Researcher: The target is a DUF669 domain-containing protein from Bacillota: MADIQDRALGWDEEISQESEFILLDEGDYDFKVEQIEKSYFNGSEKMAPCPQAIVHVLVNNKVKLKTNLFLNTKSEWKLSEFFISIGLKQKGEPLRMNWAAAQGKTGRLTISHREWNGEKYNEVKKFLEPEAKASWTGGTF

The starting nanobody, numbered sequentially along the chain, is: EVQLVESGGGLVQAGESLRLSCAASGSISNYLALGWYRQPPGKQREGVAAILGGGRLMYAESVKGRFAISKANAKNTVYLQMNSLRPEDTAVYYCKVIMGPDDYWGQGTQVTVSS

Structure prediction before any mutation:
């Protein structure tokens, strides 16, 4: 969890922080699927042409990001991670993908940083299984 | 195949303007980030301007206030408006996109600014 030390702001206090420019600490966050765009990847040396999902996520209720998922067998495991994260796929069970059903779903993901000219910006690193929380509930209470 | 083609370079005098274009073979909304880099003669390639995740615009300090990056999704094109050009802006300018997992570069376009 990013540090949530808060304070009240004065009514006339100067403010400057904007959601689109917030750099999150690297780590795991809640996210919501805001939009999924269906598109097409024209291919590269490493991956044949294939359909492409552009997934728009709202991370930590603050930061809008996008990430790509490729509908190609080479990256099928990433598709599974995404659908498991949002509760539409169970680990070990096949899924017939339903991208419309993903709209508005929530899950967890990892944020990492990329750099541009020494300046860091947020990147969606990977989607996390719901069980990242479940290990706490191991019933020992 | 991801293809990026830069155009709009040329020879200009200091103080003049140029507009570079980078035409993409596919929808530019597919890219997670996109930007312009340049390689001055005898120097390493350096970042000039970028549109990063969430639409954040970034500029190298040497070009702030003079250059503006933009895009036209309907035309699958990224632009670099270069105003108040200086001889030190002379370089080969490259378009770059981040697709995740890989990054892709254009072939480059030469900009030469004479005093």
């Amino acid at each position: 969890m990013a540090d949530i030390q808060d304070r009240a702001l004065g009514w006339d206090e100067e403010i400057s922080q904007e959601s689109e420019f917030i750099l999150l600490d690297e780590g795991d966050y809640d996210f919501k699927v805001e939009q999924i765009e269906k598109s097409y990847f024209n291919g590269s040396e490493k991956m044949a042409p294939c359909p492409q999902a552009i997934v728009h996520v709202l991370v930590n209720n603050k930061v809008k990001l996008k990430t790509n998922l490729f509908l190609n067998t080479k990256s099928e495991w990433k598709l599974s991670e995404f659908f498991i994260s949002i509760g539409l796929k169970q680990k070990g069970e096949p899924l017939r993908m339903n991208w419309a059903a993903a709209q508005g779903k929530t899950g967890r993901l990892t944020i990492s940083h990329r750099e541009w000219n020494g300046e860091k910006y947020n990147e969606v690193k990977k989607f996390l299984e719901p069980e990242a929380k479940a290990s706490w509930t191991g019933g020992t209470f | 195949e991801v293809q990026l083609v830069e155009s709009g370079g040329g020879l200009v005098q200091a103080g003049e303007s140029l507009r570079l274009s980078c035409a993409a073979s596919g929808s530019i909304s597919n890219y997670l980030a996109l930007g312009w880099y340049r390689q001055p003669p005898g120097k390493q390639r350096e970042g000039v301007a970028a549109i990063l995740g969430g639409g954040r615009l970034m500029y190298a300090e040497s070009v702030k206030g003079r250059f503006a990056i933009s895009k036209a999704n309907a035309k699958n094109t990224v632009y670099l408006q270069m105003n108040s050009l200086r001889p030190e802006d002379t370089a080969v300018y490259y378009c770059k996109v981040i697709m995740g997992p890989d990054d892709y570069w254009g072939q480059g376009t030469q900009v030469t600014v004479s005093s």

Modeller: Every structure and binding outcome here is a prediction, with nothing measured.

Researcher: What does M99W do in the binder's CDR3?

Modeller: It brings a large predicted loss. M99 lies against the target's F41 and F70, and its backbone hydrogen-bonds to N68. With tryptophan, no reliable pose emerges. A rigid double ring may not fit where flexible methionine does.

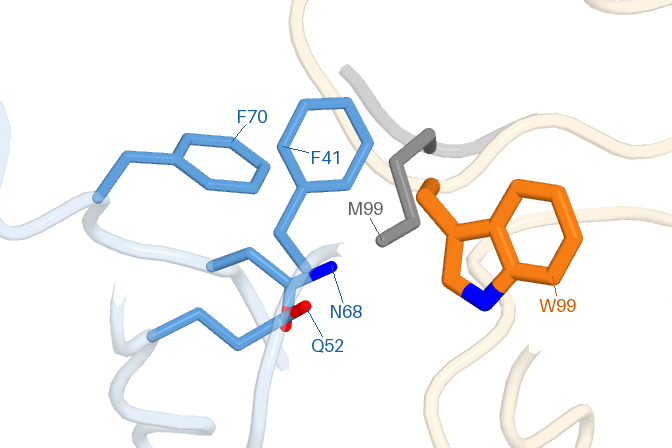
M99W near target F41, Q52, N68 and F70, with the old side chain gray, the new orange and target residues blue, as in all close-ups. Dashes in these pictures mark polar contacts in a single prediction; the description keeps to bonds found in a majority of the models.

Researcher: What about L32G in CDR1 with P101I in CDR3?

Modeller: The modelled interface deteriorates sharply, leaving the binder's placement uncertain. L32 rests on target K66, T67 and N68, while P101 only grazes F70. Removing the leucine side chain is the likelier cause, but the substitutions aren't separated.

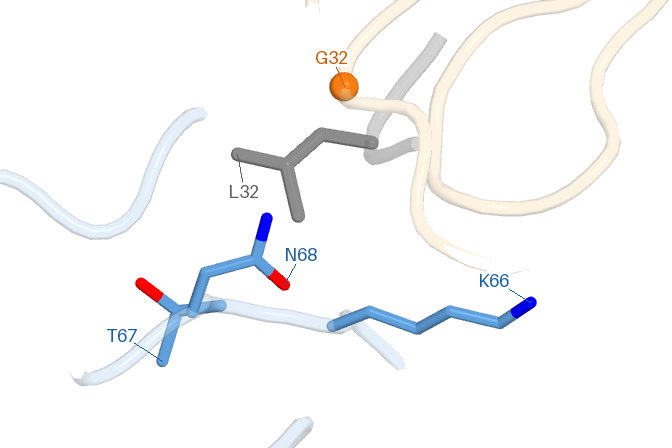
L32G beside target K66, T67 and N68.

Researcher: And L32D alone?

Modeller: The predicted effect is strongly negative, again without a dependable pose. Aspartate might seem suited to the target's K66, but this strand appears to favor leucine's nonpolar surface over a charge that is costly to bury.

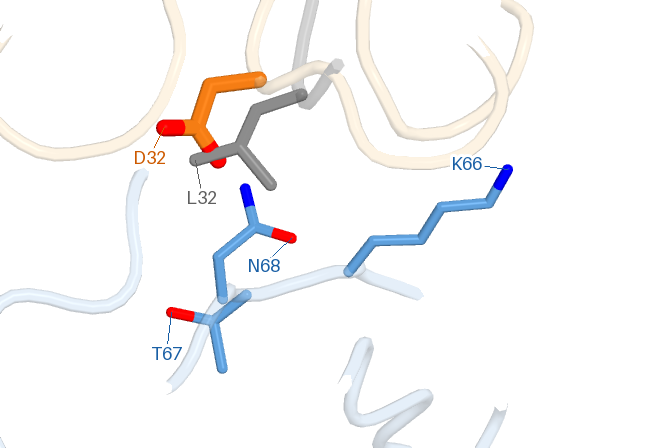
L32D beside target K66, T67 and N68.

Researcher: How do L32P, M99I and G100N fare together?

Modeller: They give a large predicted loss and no trustworthy pose. Proline constrains the CDR1 backbone, isoleucine puts a branch near the CDR3 backbone, and asparagine adds bulk where glycine skims target F70. Any of these could be responsible.

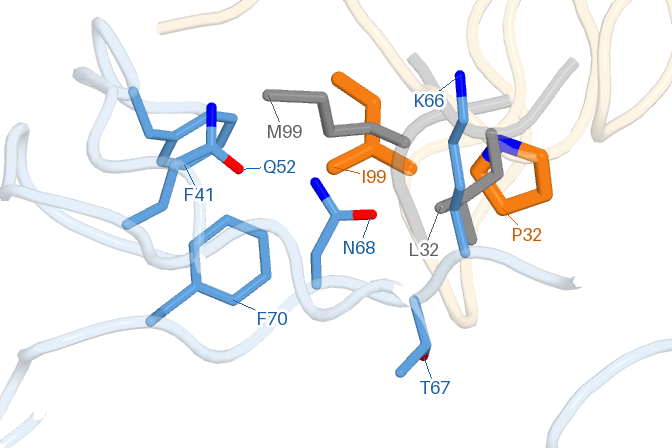
M99I and L32P with target F41, Q52, K66, T67, N68 and F70.

Researcher: What happens with L52I and Y59M in CDR2?

Modeller: The modelled interface improves, and this design becomes the current lead. Binder residue 52 still meets target Y121, and residue 59 still only brushes W116. The contacts don't explain the gain or show which substitution matters.

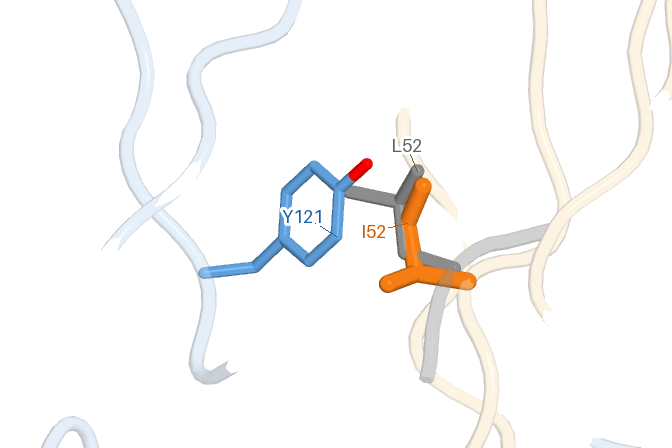
L52I near target Y121, with the old binder overlaid on the new pose.

Researcher: What about adding G26L and S29L in CDR1, plus L57G in CDR2?

Modeller: That is a large predicted loss, with no credible pose. In the current lead, G26 grazes target N42, S29's backbone hydrogen-bonds to K66, and L57 has no consistent partner. The leucines may crowd a polar surface, or glycine may loosen CDR2.

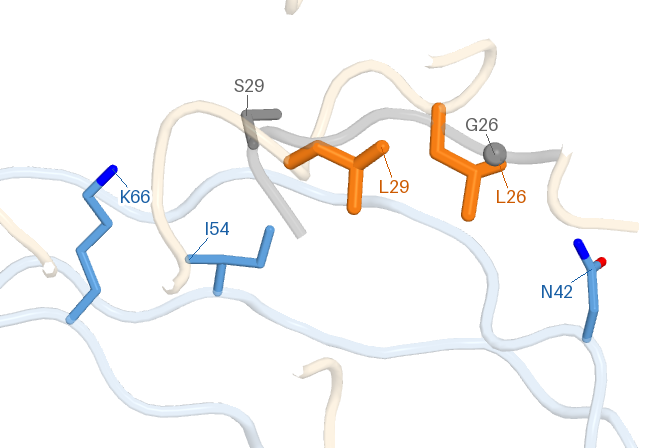
S29L and G26L with target N42, I54 and K66.

Researcher: And G100S in CDR3?

Modeller: The predicted effect is strongly negative. Serine makes only glancing contact with target N68 and F70, and the binder shifts. Its P101 and D102 pick up F41 and S44, but V2 leaves F41, and N30 loses hydrogen bonds to S39 and the Y40 backbone. The loop may need a conformation that glycine adopts most easily.

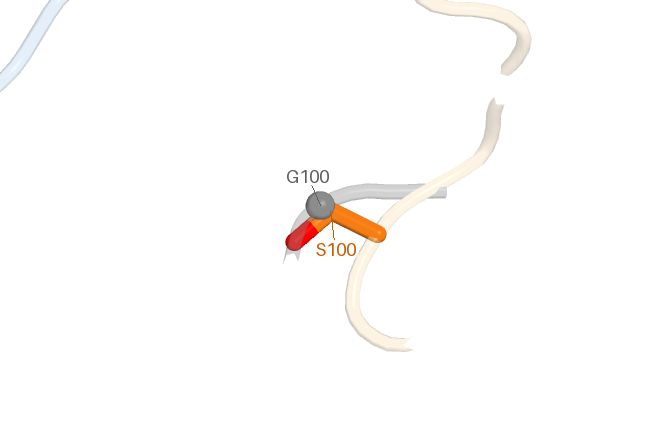
G100S, with no target residue near enough to be drawn.

Researcher: How about I51Q with R56Q in CDR2?

Modeller: The modelled interface deteriorates badly. Residue 56 stays against target F21 but trades its E119 salt bridge for a hydrogen bond to the I22 backbone. The pose shifts, gaining some contacts but losing the same V2 and N30 interactions. Residue 51 has no regular target contact either way, though a polar group there could disturb the binder's fold.

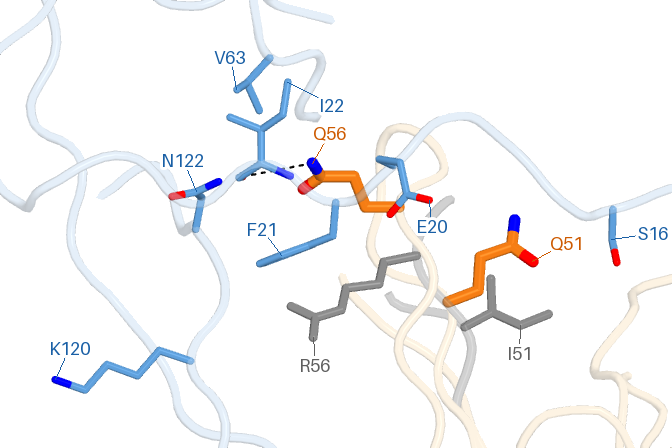
R56Q and I51Q with target S16, E20, F21, I22, V63, K120 and N122.

Researcher: What do N30T, M58H and P101M do, with one in each CDR?

Modeller: A large predicted loss follows, and the pose becomes unreliable. Binder N30 hydrogen-bonds to target S39, Y40, Q52 and N68, M58 lies against W116 and E119, and P101 has no lasting contact. Two contact sites change at once, so the cause is unresolved.

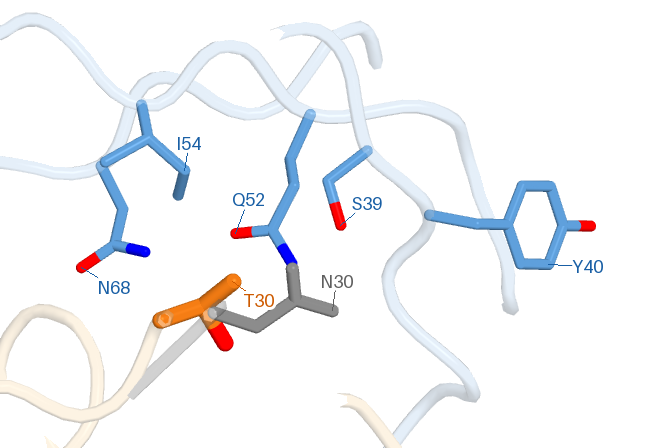
N30T among target S39, Y40, Q52, I54 and N68.

Researcher: And I98V in CDR3?

Modeller: It gives a predicted gain and joins the current lead. Valine keeps isoleucine's contact with target R114 using one less carbon, perhaps fitting more comfortably. Binder R56 loses its salt bridge to E119, so that pairing seems dispensable. The contacts offer no clear reason for the gain.

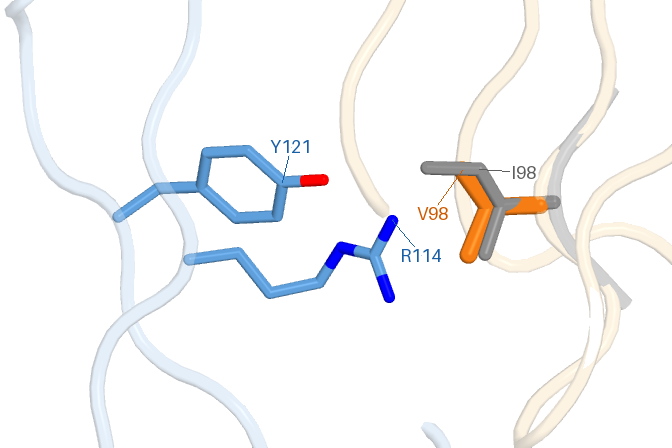
I98V beside target R114 and Y121.

Researcher: What about reverting with I52L and adding G55V in CDR2?

Modeller: The predicted effect is heavily negative, with no convincing pose. I52 contacts target Y121, as leucine did in the starting design. That casts more suspicion on valine, which could distort the loop where G55's backbone hydrogen-bonds to target E20, though it isn't tested alone.

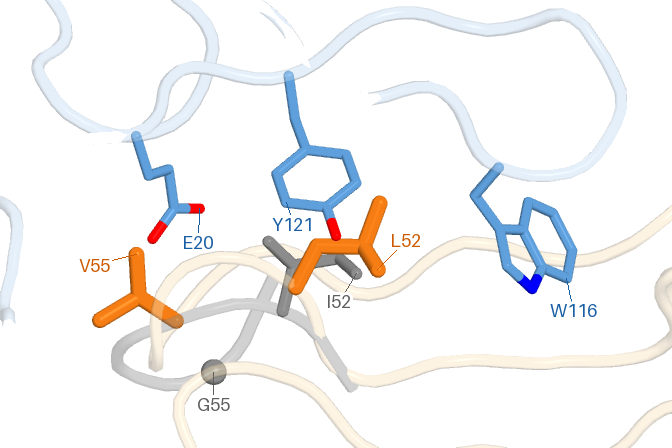
I52L and G55V with target E20, W116 and Y121.

Researcher: How does M58V fare?

Modeller: It is a predicted loss. Valine still touches target E119 but no longer W116, and binder G47 loses its backbone hydrogen bond to N117. Binder D102 adds contact with K46, yet methionine's reach toward the tryptophan seems more valuable.

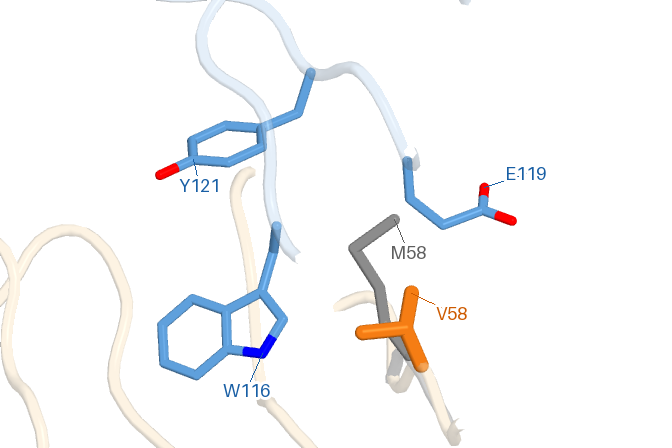
M58V near target W116, E119 and Y121.

Researcher: What about G26D and N30A in CDR1, with G54N in CDR2?

Modeller: The modelled interface improves, and all three enter the current lead. D26 hydrogen-bonds to both the side chain and backbone of target N42. A30 gives up asparagine's polar network, keeps the backbone bond to N68 and nestles against I54. Binder N54 only grazes K64. Elsewhere, binder S29 gains a bond to E37, and G100 takes over M99's bond to N68. No single substitution can be credited.

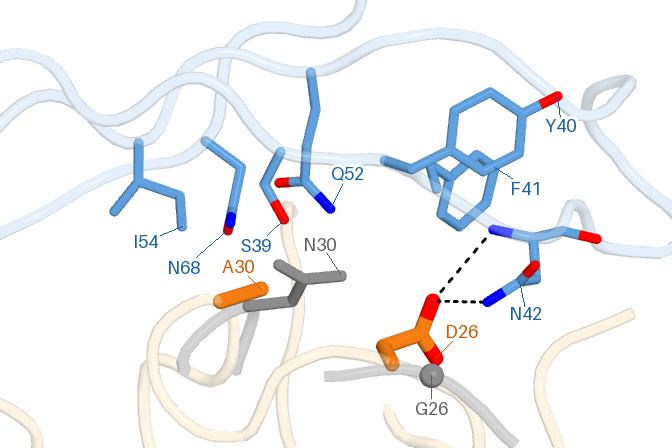
N30A and G26D with target S39, Y40, F41, N42, Q52, I54 and N68.

Researcher: And L32Y with D103A in CDR3?

Modeller: The pair brings a large predicted loss. Tyrosine keeps target K66 and reaches Y121 and the N122 backbone, but leaves T67 and N68. Alanine removes the salt bridge to target R114, and binder V98 also loses that arginine. Either substitution could outweigh the new contacts.

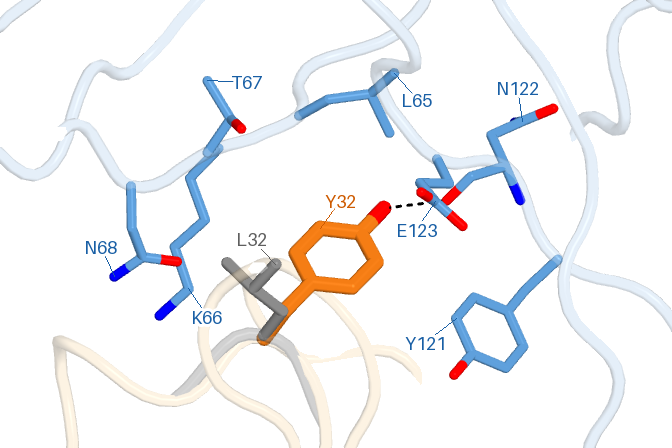
L32Y with target L65, K66, T67, N68, Y121, N122 and E123.

Researcher: What does A30G do?

Modeller: The modelled interface deteriorates severely. The backbone bond to target N68 survives, but the I54 contact goes, as do the binder's S29 bond to E37 and V98 contact with R114, despite some additions elsewhere. Alanine's methyl probably both fills space and steadies CDR1.

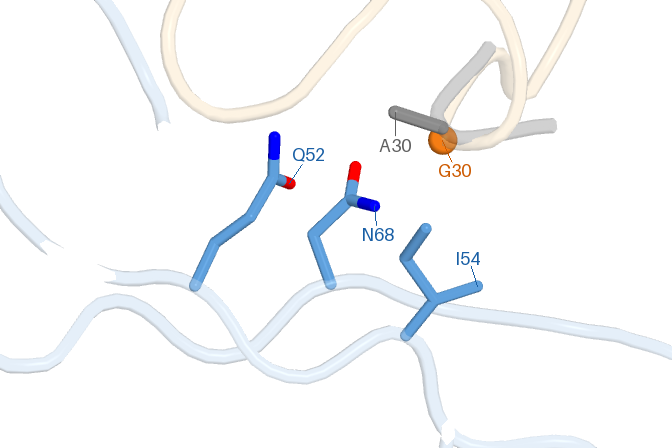
A30G near target Q52, I54 and N68.

Researcher: And A30S?

Modeller: The predicted effect is about neutral, so the current lead keeps alanine. Serine retains the backbone bond to target N68 and exchanges the I54 contact for a hydrogen bond to Q52, apparently an even trade.

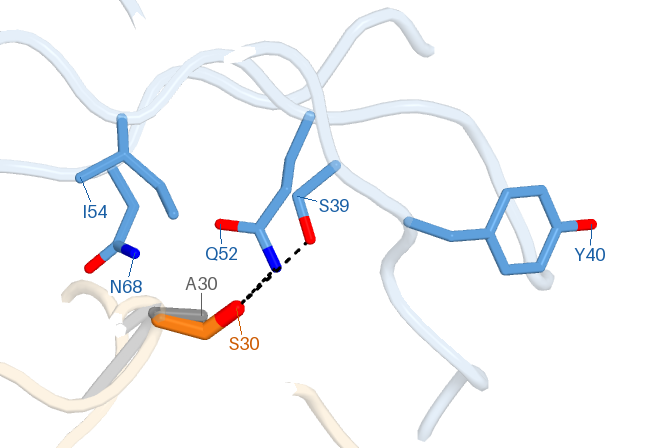
A30S among target S39, Y40, Q52, I54 and N68.

Researcher: Which design is best overall?

Modeller: The one carrying G26D, N30A, L52I, G54N, Y59M and I98V, a large predicted gain over the start with a confidently modelled interface: EVQLVESGGGLVQAGESLRLSCAASDSISAYLALGWYRQPPGKQREGVAAIIGNGRLMMAESVKGRFAISKANAKNTVYLQMNSLRPEDTAVYYCKVVMGPDDYWGQGTQVTVSS

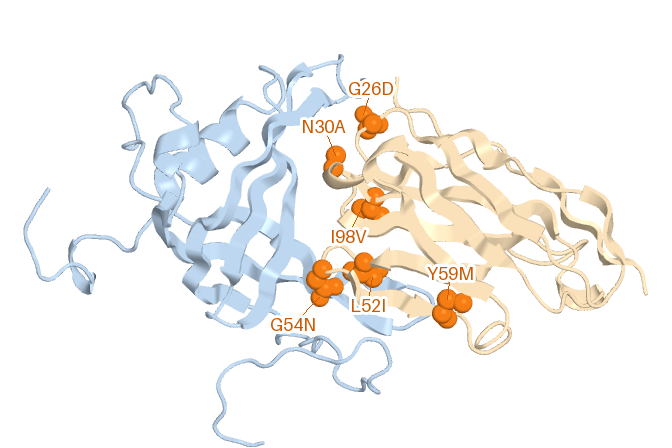
The final complex, with the target pale blue, the binder pale orange and side chains that differ from the start as orange spheres.

Researcher: What does this target want from a binder?

Modeller: The predictions favor well-fitted nonpolar side chains: binder L32 along target K66 to N68, flexible M99 against F41 and F70, long M58 at W116, and compact V98 at R114. Position 30 suits alanine or serine. The best design also has I52 against Y121, D26 bonding to N42, and D102 and D103 pairing with K46 and R114, though none of these is tested alone.

They argue against aspartate at binder position 32, tryptophan at 99, valine at 58 and glycine at 30. They favor keeping G100 and, less certainly, G55. New contacts help little when they displace those already holding the loops against the target.